Q: The target is a DUF4440 domain-containing protein from Cyanobacteriota: MENDSIEDLEETLQQAMLNSDLAVLDALIADDLVWTMHTGFVSNKESDLEAHRSGVFRFTKLEISDRQIHPFSDDCVVVTLKAEIEGMINAQEFSEVYRFTRVWLQRNNRWQIAAGHVSQIVPLDSQS

The starting nanobody, numbered sequentially along its chain, is: QLQLQESGPGLVKPSETLSLTCTVSGGSVTNIYFLWGWIRQPPGKGLEWIGHIQGGRFTIYNPSLENRVTISVDTSKNQFSLKLSSVTAADTAVYYCARTPVFNIRGGIVLFDYRGQGTLVTVSS

Structure prediction before any mutation:
Amino acid sequence: MENDSIEDLEETLQQAMLNSDLAVLDALIADDLVWTMHTGFVSNKESDLEAHRSGVFRFTKLEISDRQIHPFSDDCVVVTLKAEIEGMINAQEFSEVYRFTRVWLQRNNRWQIAAGHVSQIVPLDSQS
Amino acid sequence: QLQLQESGPGLVKPSETLSLTCTVSGGSVTNIYFLWGWIRQPPGKGLEWIGHIQGGRFTIYNPSLENRVTISVDTSKNQFSLKLSSVTAADTAVYYCARTPVFNIRGGIVLFDYRGQGTLVTVSS
């Protein structure tokens, strides 16, 4: 029951990221966001939204797997998942696999992402 | 249209500091989804990555050069710069500024999507 709300929010977030829906992203992301990108850069909400607003890139695939929901308290849920991400930056396609960790906090009866970290999954070249 | 233009002295004396500036138009040097970097090609050799800056402040340098390299941003002019100290003749190269989308990093390899025309810097007495 409690995790169904976080699961719905995660699905909403997935669609908002795929569609660059700034209004939904603004609603789901805490003003005090601490976000670490796969490059090691520590970002914030304003920089994250500006990257979407710029329109320089577009996600064409965002497929989620291996999602686990870790309730830490009534007001704190950690989500981990694997994401296969494809898209375009200018004329160049990209395709990468990432591991996400997201921290959802409930404040004022509202769940928002307050922290997160993404790392790149580098495939072992074993068969193809 | 994104354009990258290198500028700076083409001749630098040994032991001095090589200083180059890249002027960016058609994009922002503070956009966190792009790495703003420097690469060089010594005569008769392949391309060597020097380093990059992200978000106007987060730098990563080639370990072989890191003790001599500084990359910085001037947001008011939408420029980023390279300083390479204590140069020798081995630092003679064509220097390029470049942009890399953050999703073009594969297994530690940085794949730029735009590059300037390059500027030859000769280190000579």
């Amino acid at each position: 029951m409690e995790n169904d709300s976080i699961e719905d929010l995660e699905e909403t977030l997935q669609q908002a990221m795929l569609n660059s829906d700034l209004a939904v992203l603004d609603a789901l992301i805490a003003d005090d966001l601490v976000w670490t990108m796969h490059t090691g850069f520590v970002s914030n909400k304003e920089s994250d939204l500006e990257a979407h607003r710029s329109g320089v890139f577009r996600f064409t695939k965002l497929e989620i797997s291996d999602r686990q929901i870790h309730p830490f308290s009534d007001d704190c849920v950690v989500v981990t998942l694997k994401a296969e991400i494809e898209g375009m930056i200018n004329a160049q396609e990209f395709s990468e696999v990432y591991r996400f960790t997201r921290v959802w906090l409930q404040r004022n009866n509202r769940w928002q992402i307050a922290a997160g970290h993404v790392s790149q999954i580098v495939p072992l070249d074993s068969q193809s | 249209q994104l354009q990258l233009q290198e500028s700076g002295p083409g001749l630098v004396k040994p032991s001095e500091t090589l200083s180059l500036t890249c002027t960016v138009s058609g994009g922002s040097v503070t956009n966190i989804y792009f790495l703003w970097g420097w690469i060089r090609q010594p005569p008769g050799k392949g391309l060597e990555w020097i380093g990059h800056i992200q978000g106007g402040r987060f730098t990563i340098y080639n370990p072989s050069l890191e003790n001599r390299v500084t990359i910085s941003v001037d947001t008011s002019k939408n420029q980023f710069s390279l300083k390479l100290s204590s140069v020798t003749a081995a630092d003679t190269a064509v220097y390029y500024c470049a942009r890399t989308p953050v999703f073009n990093i594969r297994g530690g390899i940085v794949l730029f999507d735009y590059r300037g025309q390059g500027t030859l810097v000769t280190v000579s007495s």

A: Every structure and every effect on binding here is a computed prediction, not a measurement.

Q: So if I introduce Tyr114Phe in the binder's CDR3, does binding go down?

A: No, predicted binding holds steady, and the baseline stays. Neither ring makes lasting contact with the target, so the hydroxyl seems dispensable. Elsewhere, binder Tyr33 loses its hydrogen bond to target Asp48 at no evident cost.

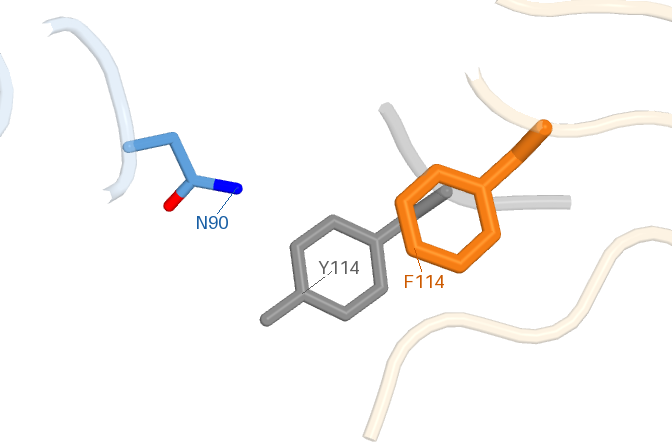
Tyr114Phe is shown near target Asn90, with the old side chain gray, the new one orange and the target blue. Each close-up shows one of several predicted models, with close polar atoms joined by dashes; some don't hold up in repeat predictions, and the text doesn't count them.

Q: Does the Gly107Lys mutant, also in CDR3, hold on to the target more tightly?

A: Seemingly yes, by prediction, and it becomes the baseline. Glycine only grazes target Gln120, lysine finds no steady partner, and binder Arg106 loses its salt bridge to target Glu96. The contacts don't explain the gain.

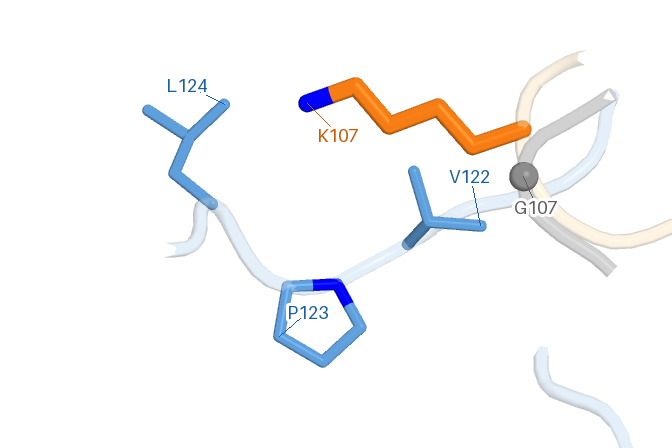
Gly107Lys is shown with target Val122, Pro123 and Leu124.

Q: True or false: with Ile105Phe in CDR3, the nanobody no longer binds as well as the baseline.

A: False; it is predicted to bind about as well, and the edit is left out. Isoleucine has no steady contact in the baseline, whereas phenylalanine rests against target His38 and Thr39. Binder Arg106 regains its salt bridge, but binder Phe103 loses touch with target His38, so the changes may cancel.

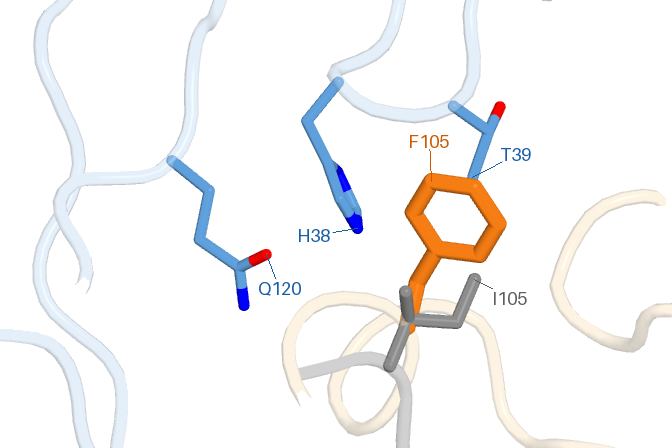
Ile105Phe is shown with target His38, Thr39 and Gln120.

Q: Does Val102Tyr in CDR3 strengthen or weaken the complex?

A: It weakens the modelled complex greatly, so valine stays. Valine fits against target His38 and Thr39, and its backbone hydrogen-bonds to that histidine. Tyrosine keeps the bond and reaches target Met37 and Phe57, but gives up Thr39, while binder Phe103 comes off target His38. The large ring probably disturbs the loop's fit.

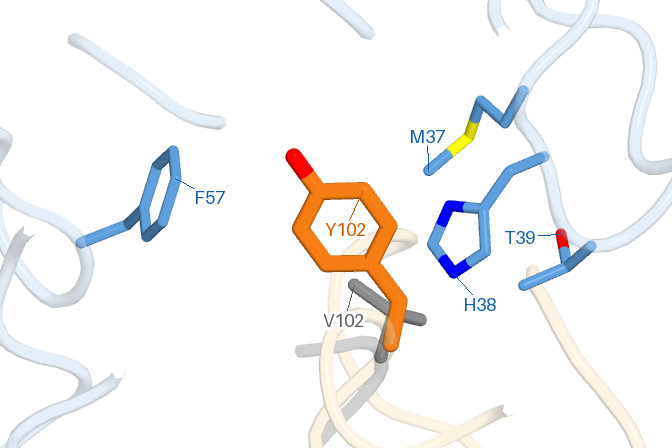
Val102Tyr is shown with target Met37, His38, Thr39 and Phe57.

Q: Good or bad for binding: Val102His?

A: Bad, in the prediction, and valine stays again. Histidine keeps the backbone bond but trades target Thr39 for Met37. Binder Pro101 loses target Ile89, and binder Phe103 loses target His38 and Phe57. Once more, a ring here appears to unseat its neighbors.

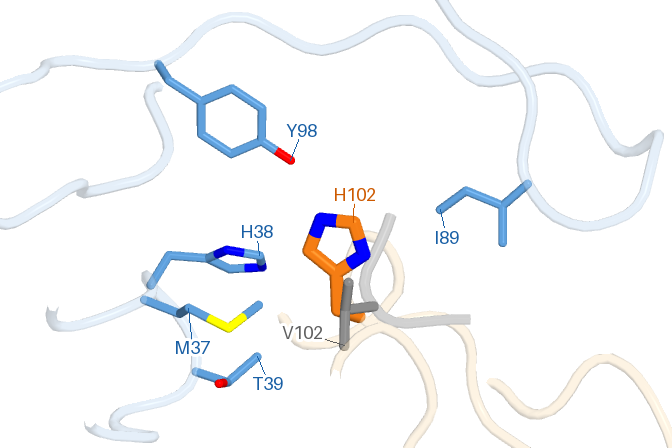
Val102His is shown with target Met37, His38, Thr39, Ile89 and Tyr98.

Q: Gain, loss or no change from Asn31Phe in CDR1?

A: A predicted gain, and it joins Lys107 in the baseline. Asparagine only brushes target Ser54 and Val56, whereas phenylalanine lies against target Ala51 and Val56. Covering these small nonpolar side chains plausibly outweighs the contact lost between binder Phe103 and target Phe57.

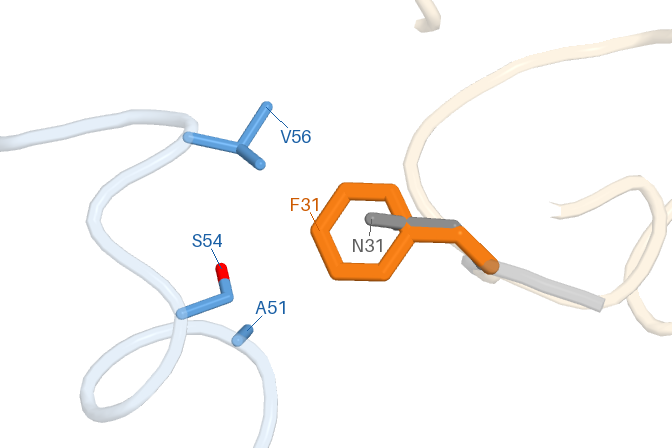
Asn31Phe is shown with target Ala51, Ser54 and Val56.

Q: If I introduce Gln54Trp in CDR2 together with Val102Phe, does binding go down?

A: Yes, predicted binding drops sharply, and neither edit is kept. In the baseline, binder Gln54 hydrogen-bonds to target Thr39 and leans on target Phe41, while binder Val102 touches the same threonine. The mutant cannot be placed reliably. Two large rings may crowd this spot, but their effects can't be separated.

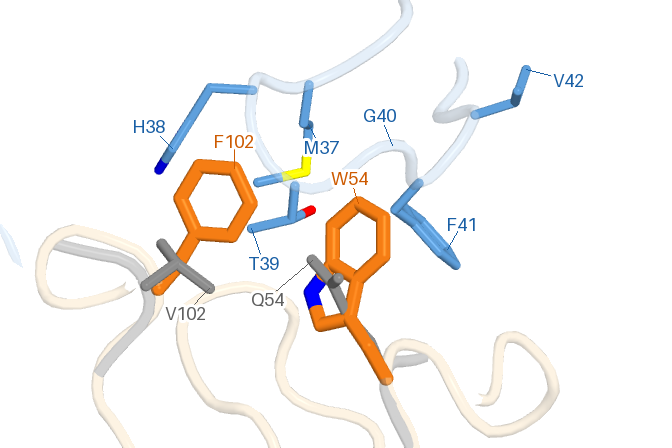
Gln54Trp and Val102Phe are overlaid on the baseline pose, beside target Met37 through Val42.

Q: Does the Gly55Lys mutant, in CDR2, grip the target more tightly?

A: Seemingly not; its predicted grip loosens greatly, so glycine stays. Glycine just skims target Phe41, and the mutant has no dependable position on the target. Perhaps lysine lacks room, or the loop needs a backbone shape that glycine adopts more easily.

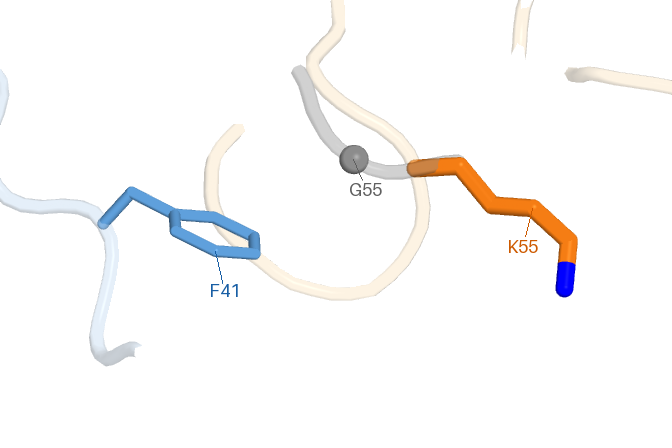
Gly55Lys is overlaid on the baseline pose, beside target Phe41.

Q: True or false: with Phe31Asn in CDR1 and Asn104Gly in CDR3, binding falls below the baseline.

A: False; computed binding is about the same, and the baseline stands. Binder position 31 exchanges packing against target Ala51 and Val56 for a hydrogen bond to target Ser54. Glycine at 104 keeps the backbone bond to target Glu96, but loses asparagine's bond to the backbone of target Glu93 and its contact with target Phe94. The contacts don't show why the pair breaks even.

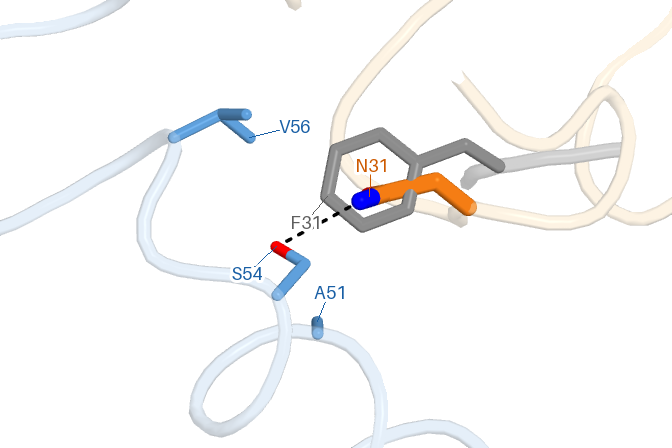
Phe31Asn is shown with target Ala51, Ser54 and Val56.

Q: Do Tyr33Met in CDR1 and Ile105Leu in CDR3 strengthen or weaken the complex?

A: They strengthen the modelled complex, and both enter the baseline. Methionine keeps tyrosine's contacts with target Ala51 and Phe57 but drops Met37. Leucine lightly touches target Thr39 and Glu96, where isoleucine has no steady partner, and binder Phe31 now reaches target Glu50. Flexible methionine may let CDR1 settle against the target helix, though either edit could be responsible.

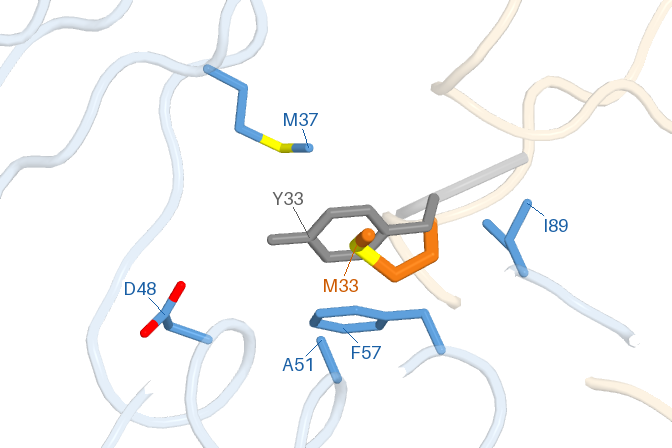
Tyr33Met is shown with target Met37, Asp48, Ala51, Phe57 and Ile89.

Q: Good or bad for binding: Ile60Phe in CDR2?

A: Very bad, by prediction, so isoleucine stays. It makes only glancing contact with target Thr39, yet the mutant has no trustworthy bound arrangement. The ring might disrupt the binder's own packing, but the contacts leave the cause open.

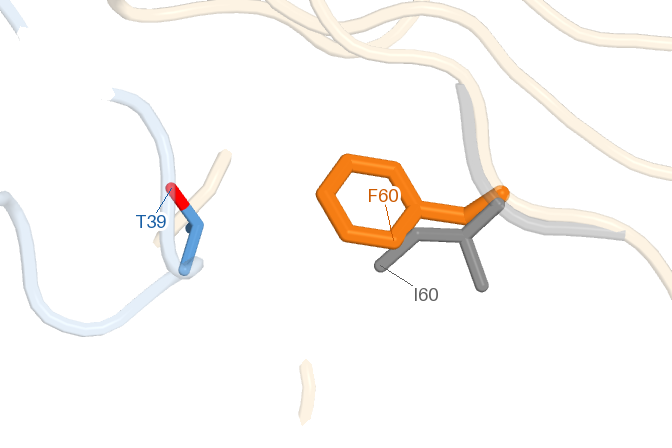
Ile60Phe is overlaid on the baseline pose, beside target Thr39.

Q: Gain, loss or no change from Arg57Glu in CDR2?

A: No change is predicted, and arginine stays. Both side chains lie against target Phe41, but only arginine hydrogen-bonds to the backbone of target Val42. Neither that bond nor the positive charge seems essential.

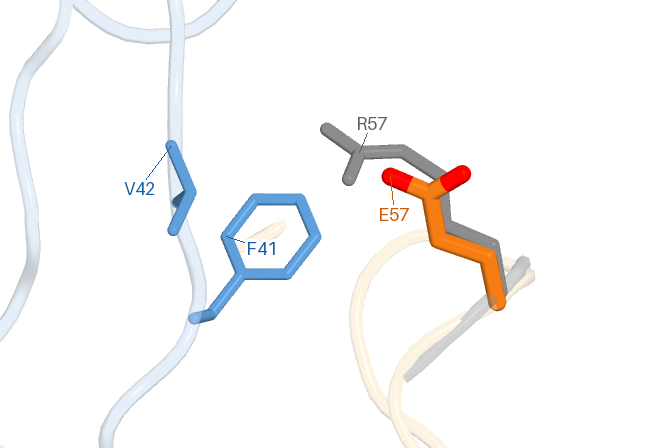
Arg57Glu is shown with target Phe41 and Val42.

Q: So if I introduce Phe34Trp in CDR1 along with Val102Asp, does binding go down?

A: Yes, it is predicted to fall steeply, and both edits are dropped. In the baseline, binder Phe34 touches target Val56, and binder Val102 sits against target Met37, His38 and Thr39. The mutant has no reliable placement. Burying aspartate's charge could be costly, as could tryptophan's bulk, but neither is isolated here.

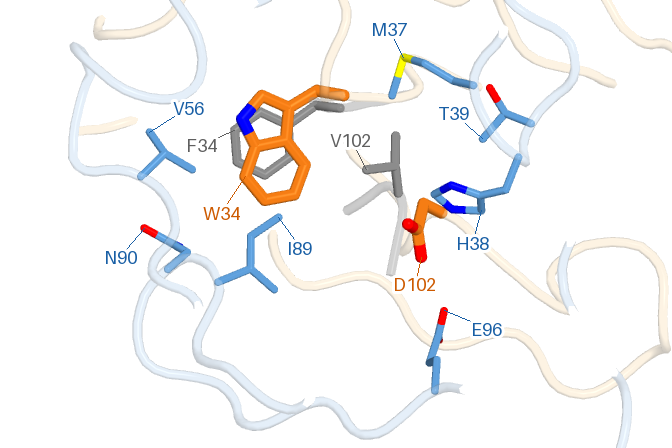
Phe34Trp and Val102Asp are overlaid on the baseline pose, with target residues including Met37, His38, Thr39 and Val56.

Q: Does the Arg57Ile mutant hold on more tightly?

A: Seemingly not; its modelled grip stays similar, and the baseline is unchanged. Like glutamate, isoleucine keeps the contact with target Phe41 and loses the bond to target Val42. Positive, negative and nonpolar side chains all appear to serve here.

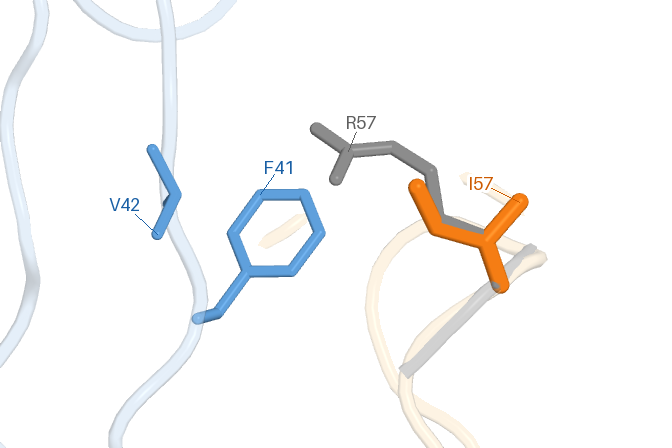
Arg57Ile is shown with target Phe41 and Val42.

Q: True or false: with Met33Tyr and Val102Leu, the nanobody no longer binds as well as the baseline.

A: True, it is expected to bind far less well, so neither is kept. Tyrosine touches target Met37 and Ala51 but loses methionine's contact with target Phe57. Leucine keeps target His38 and Thr39 but loses Met37 and the backbone bond. Binder Phe31, Pro101 and Asp113 also lose contacts, suggesting a wider shift that can't be pinned on either edit.

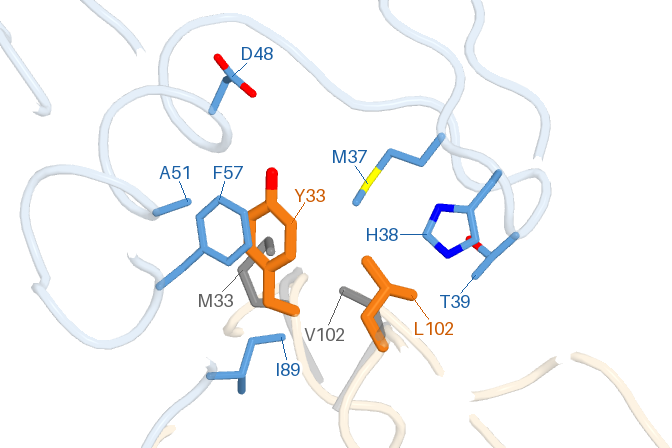
Met33Tyr and Val102Leu are shown with target residues including Met37, His38, Thr39, Ala51 and Phe57.

Q: Does Arg106His in CDR3 strengthen or weaken the complex?

A: It weakens the predicted complex severely, so arginine stays. Arginine has no steady target contact in this baseline, and the mutant's position is uncertain. Some earlier designs show a salt bridge to target Glu96, so charge may matter, but the present contacts don't explain the loss.

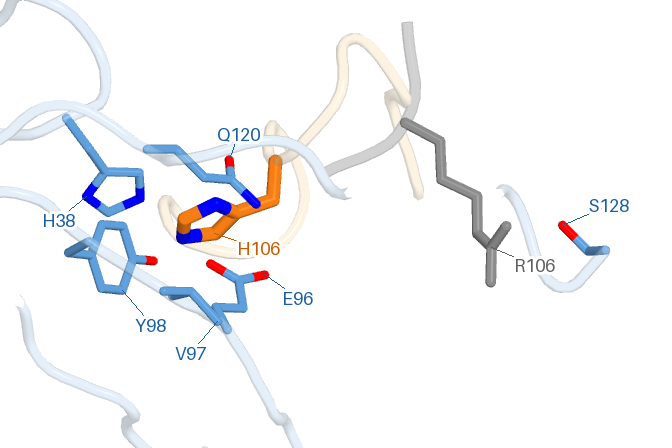
Arg106His is overlaid on the baseline pose, with target residues including His38, Glu96, Tyr98 and Gln120.

Q: Good or bad for binding: Phe31Asn on its own?

A: Very bad, according to the prediction, and phenylalanine stays. Its ring covers target Glu50, Ala51, Ser54 and Val56, while the mutant finds no convincing placement. That supports the value of this packing. The same reversal is tolerated alongside Asn104Gly in the earlier baseline, so its cost apparently depends on the rest of the binder.

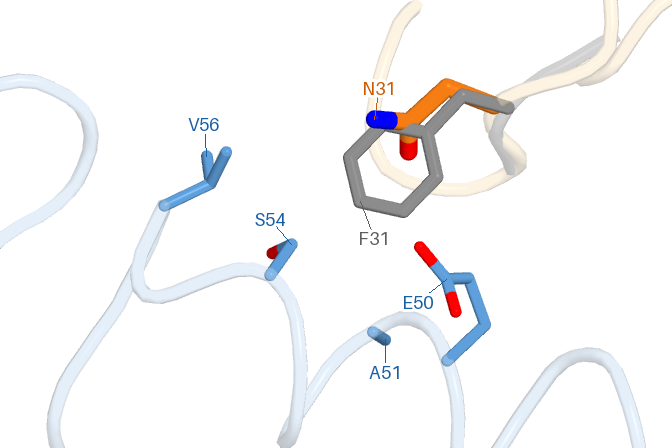
Phe31Asn is overlaid on the baseline pose, beside target Glu50, Ala51, Ser54 and Val56.

Q: Which design comes out best?

A: The one carrying Asn31Phe, Tyr33Met, Ile105Leu and Gly107Lys. It is predicted to bind far better than the start, with a confidently modelled interface. Its sequence is: QLQLQESGPGLVKPSETLSLTCTVSGGSVTFIMFLWGWIRQPPGKGLEWIGHIQGGRFTIYNPSLENRVTISVDTSKNQFSLKLSSVTAADTAVYYCARTPVFNLRKGIVLFDYRGQGTLVTVSS

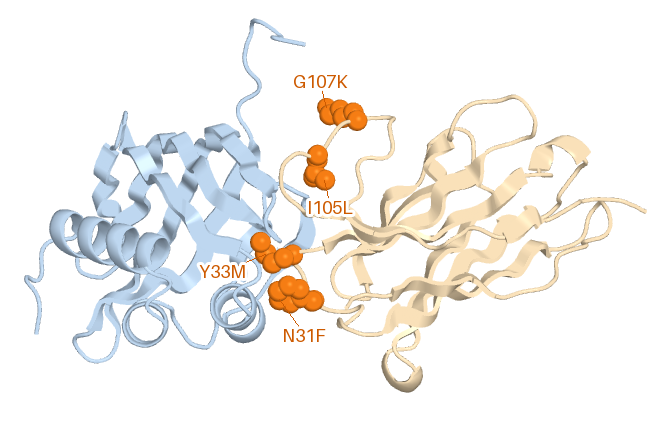
The whole final complex shows the target in pale blue and the binder in pale orange, with side chains that differ from the start as orange spheres.

Q: What does this target want from a binder?

A: The predictions favor nonpolar coverage from CDR1. Binder Phe31 spreads over the target surface around Ala51 and Val56, supported by binder Ile32, Met33 and Phe34. In CDR2, binder Gln54 supplies a hydrogen bond to target Thr39, binder Phe58 covers target Gly40 and Phe41, and binder position 57 accepts varied chemistry.

In CDR3, they favor a compact valine at 102, against target Met37, His38 and Thr39. Beside it, binder Pro101 meets target Ile89, and the ring of binder Phe103 sits among target His38, Ile89, Phe94 and Tyr98. Binder Asn104 and Asp113 add hydrogen bonds. Binder Lys107 is favored for unclear reasons, and the evidence for Met33 and Leu105 applies only to the pair.

The predictions argue against rings at binder position 102, and leucine and aspartate also fare badly there in paired edits. They likewise disfavor Gly55Lys, Ile60Phe and Arg106His, so a binder residue with little target contact is not necessarily free to change.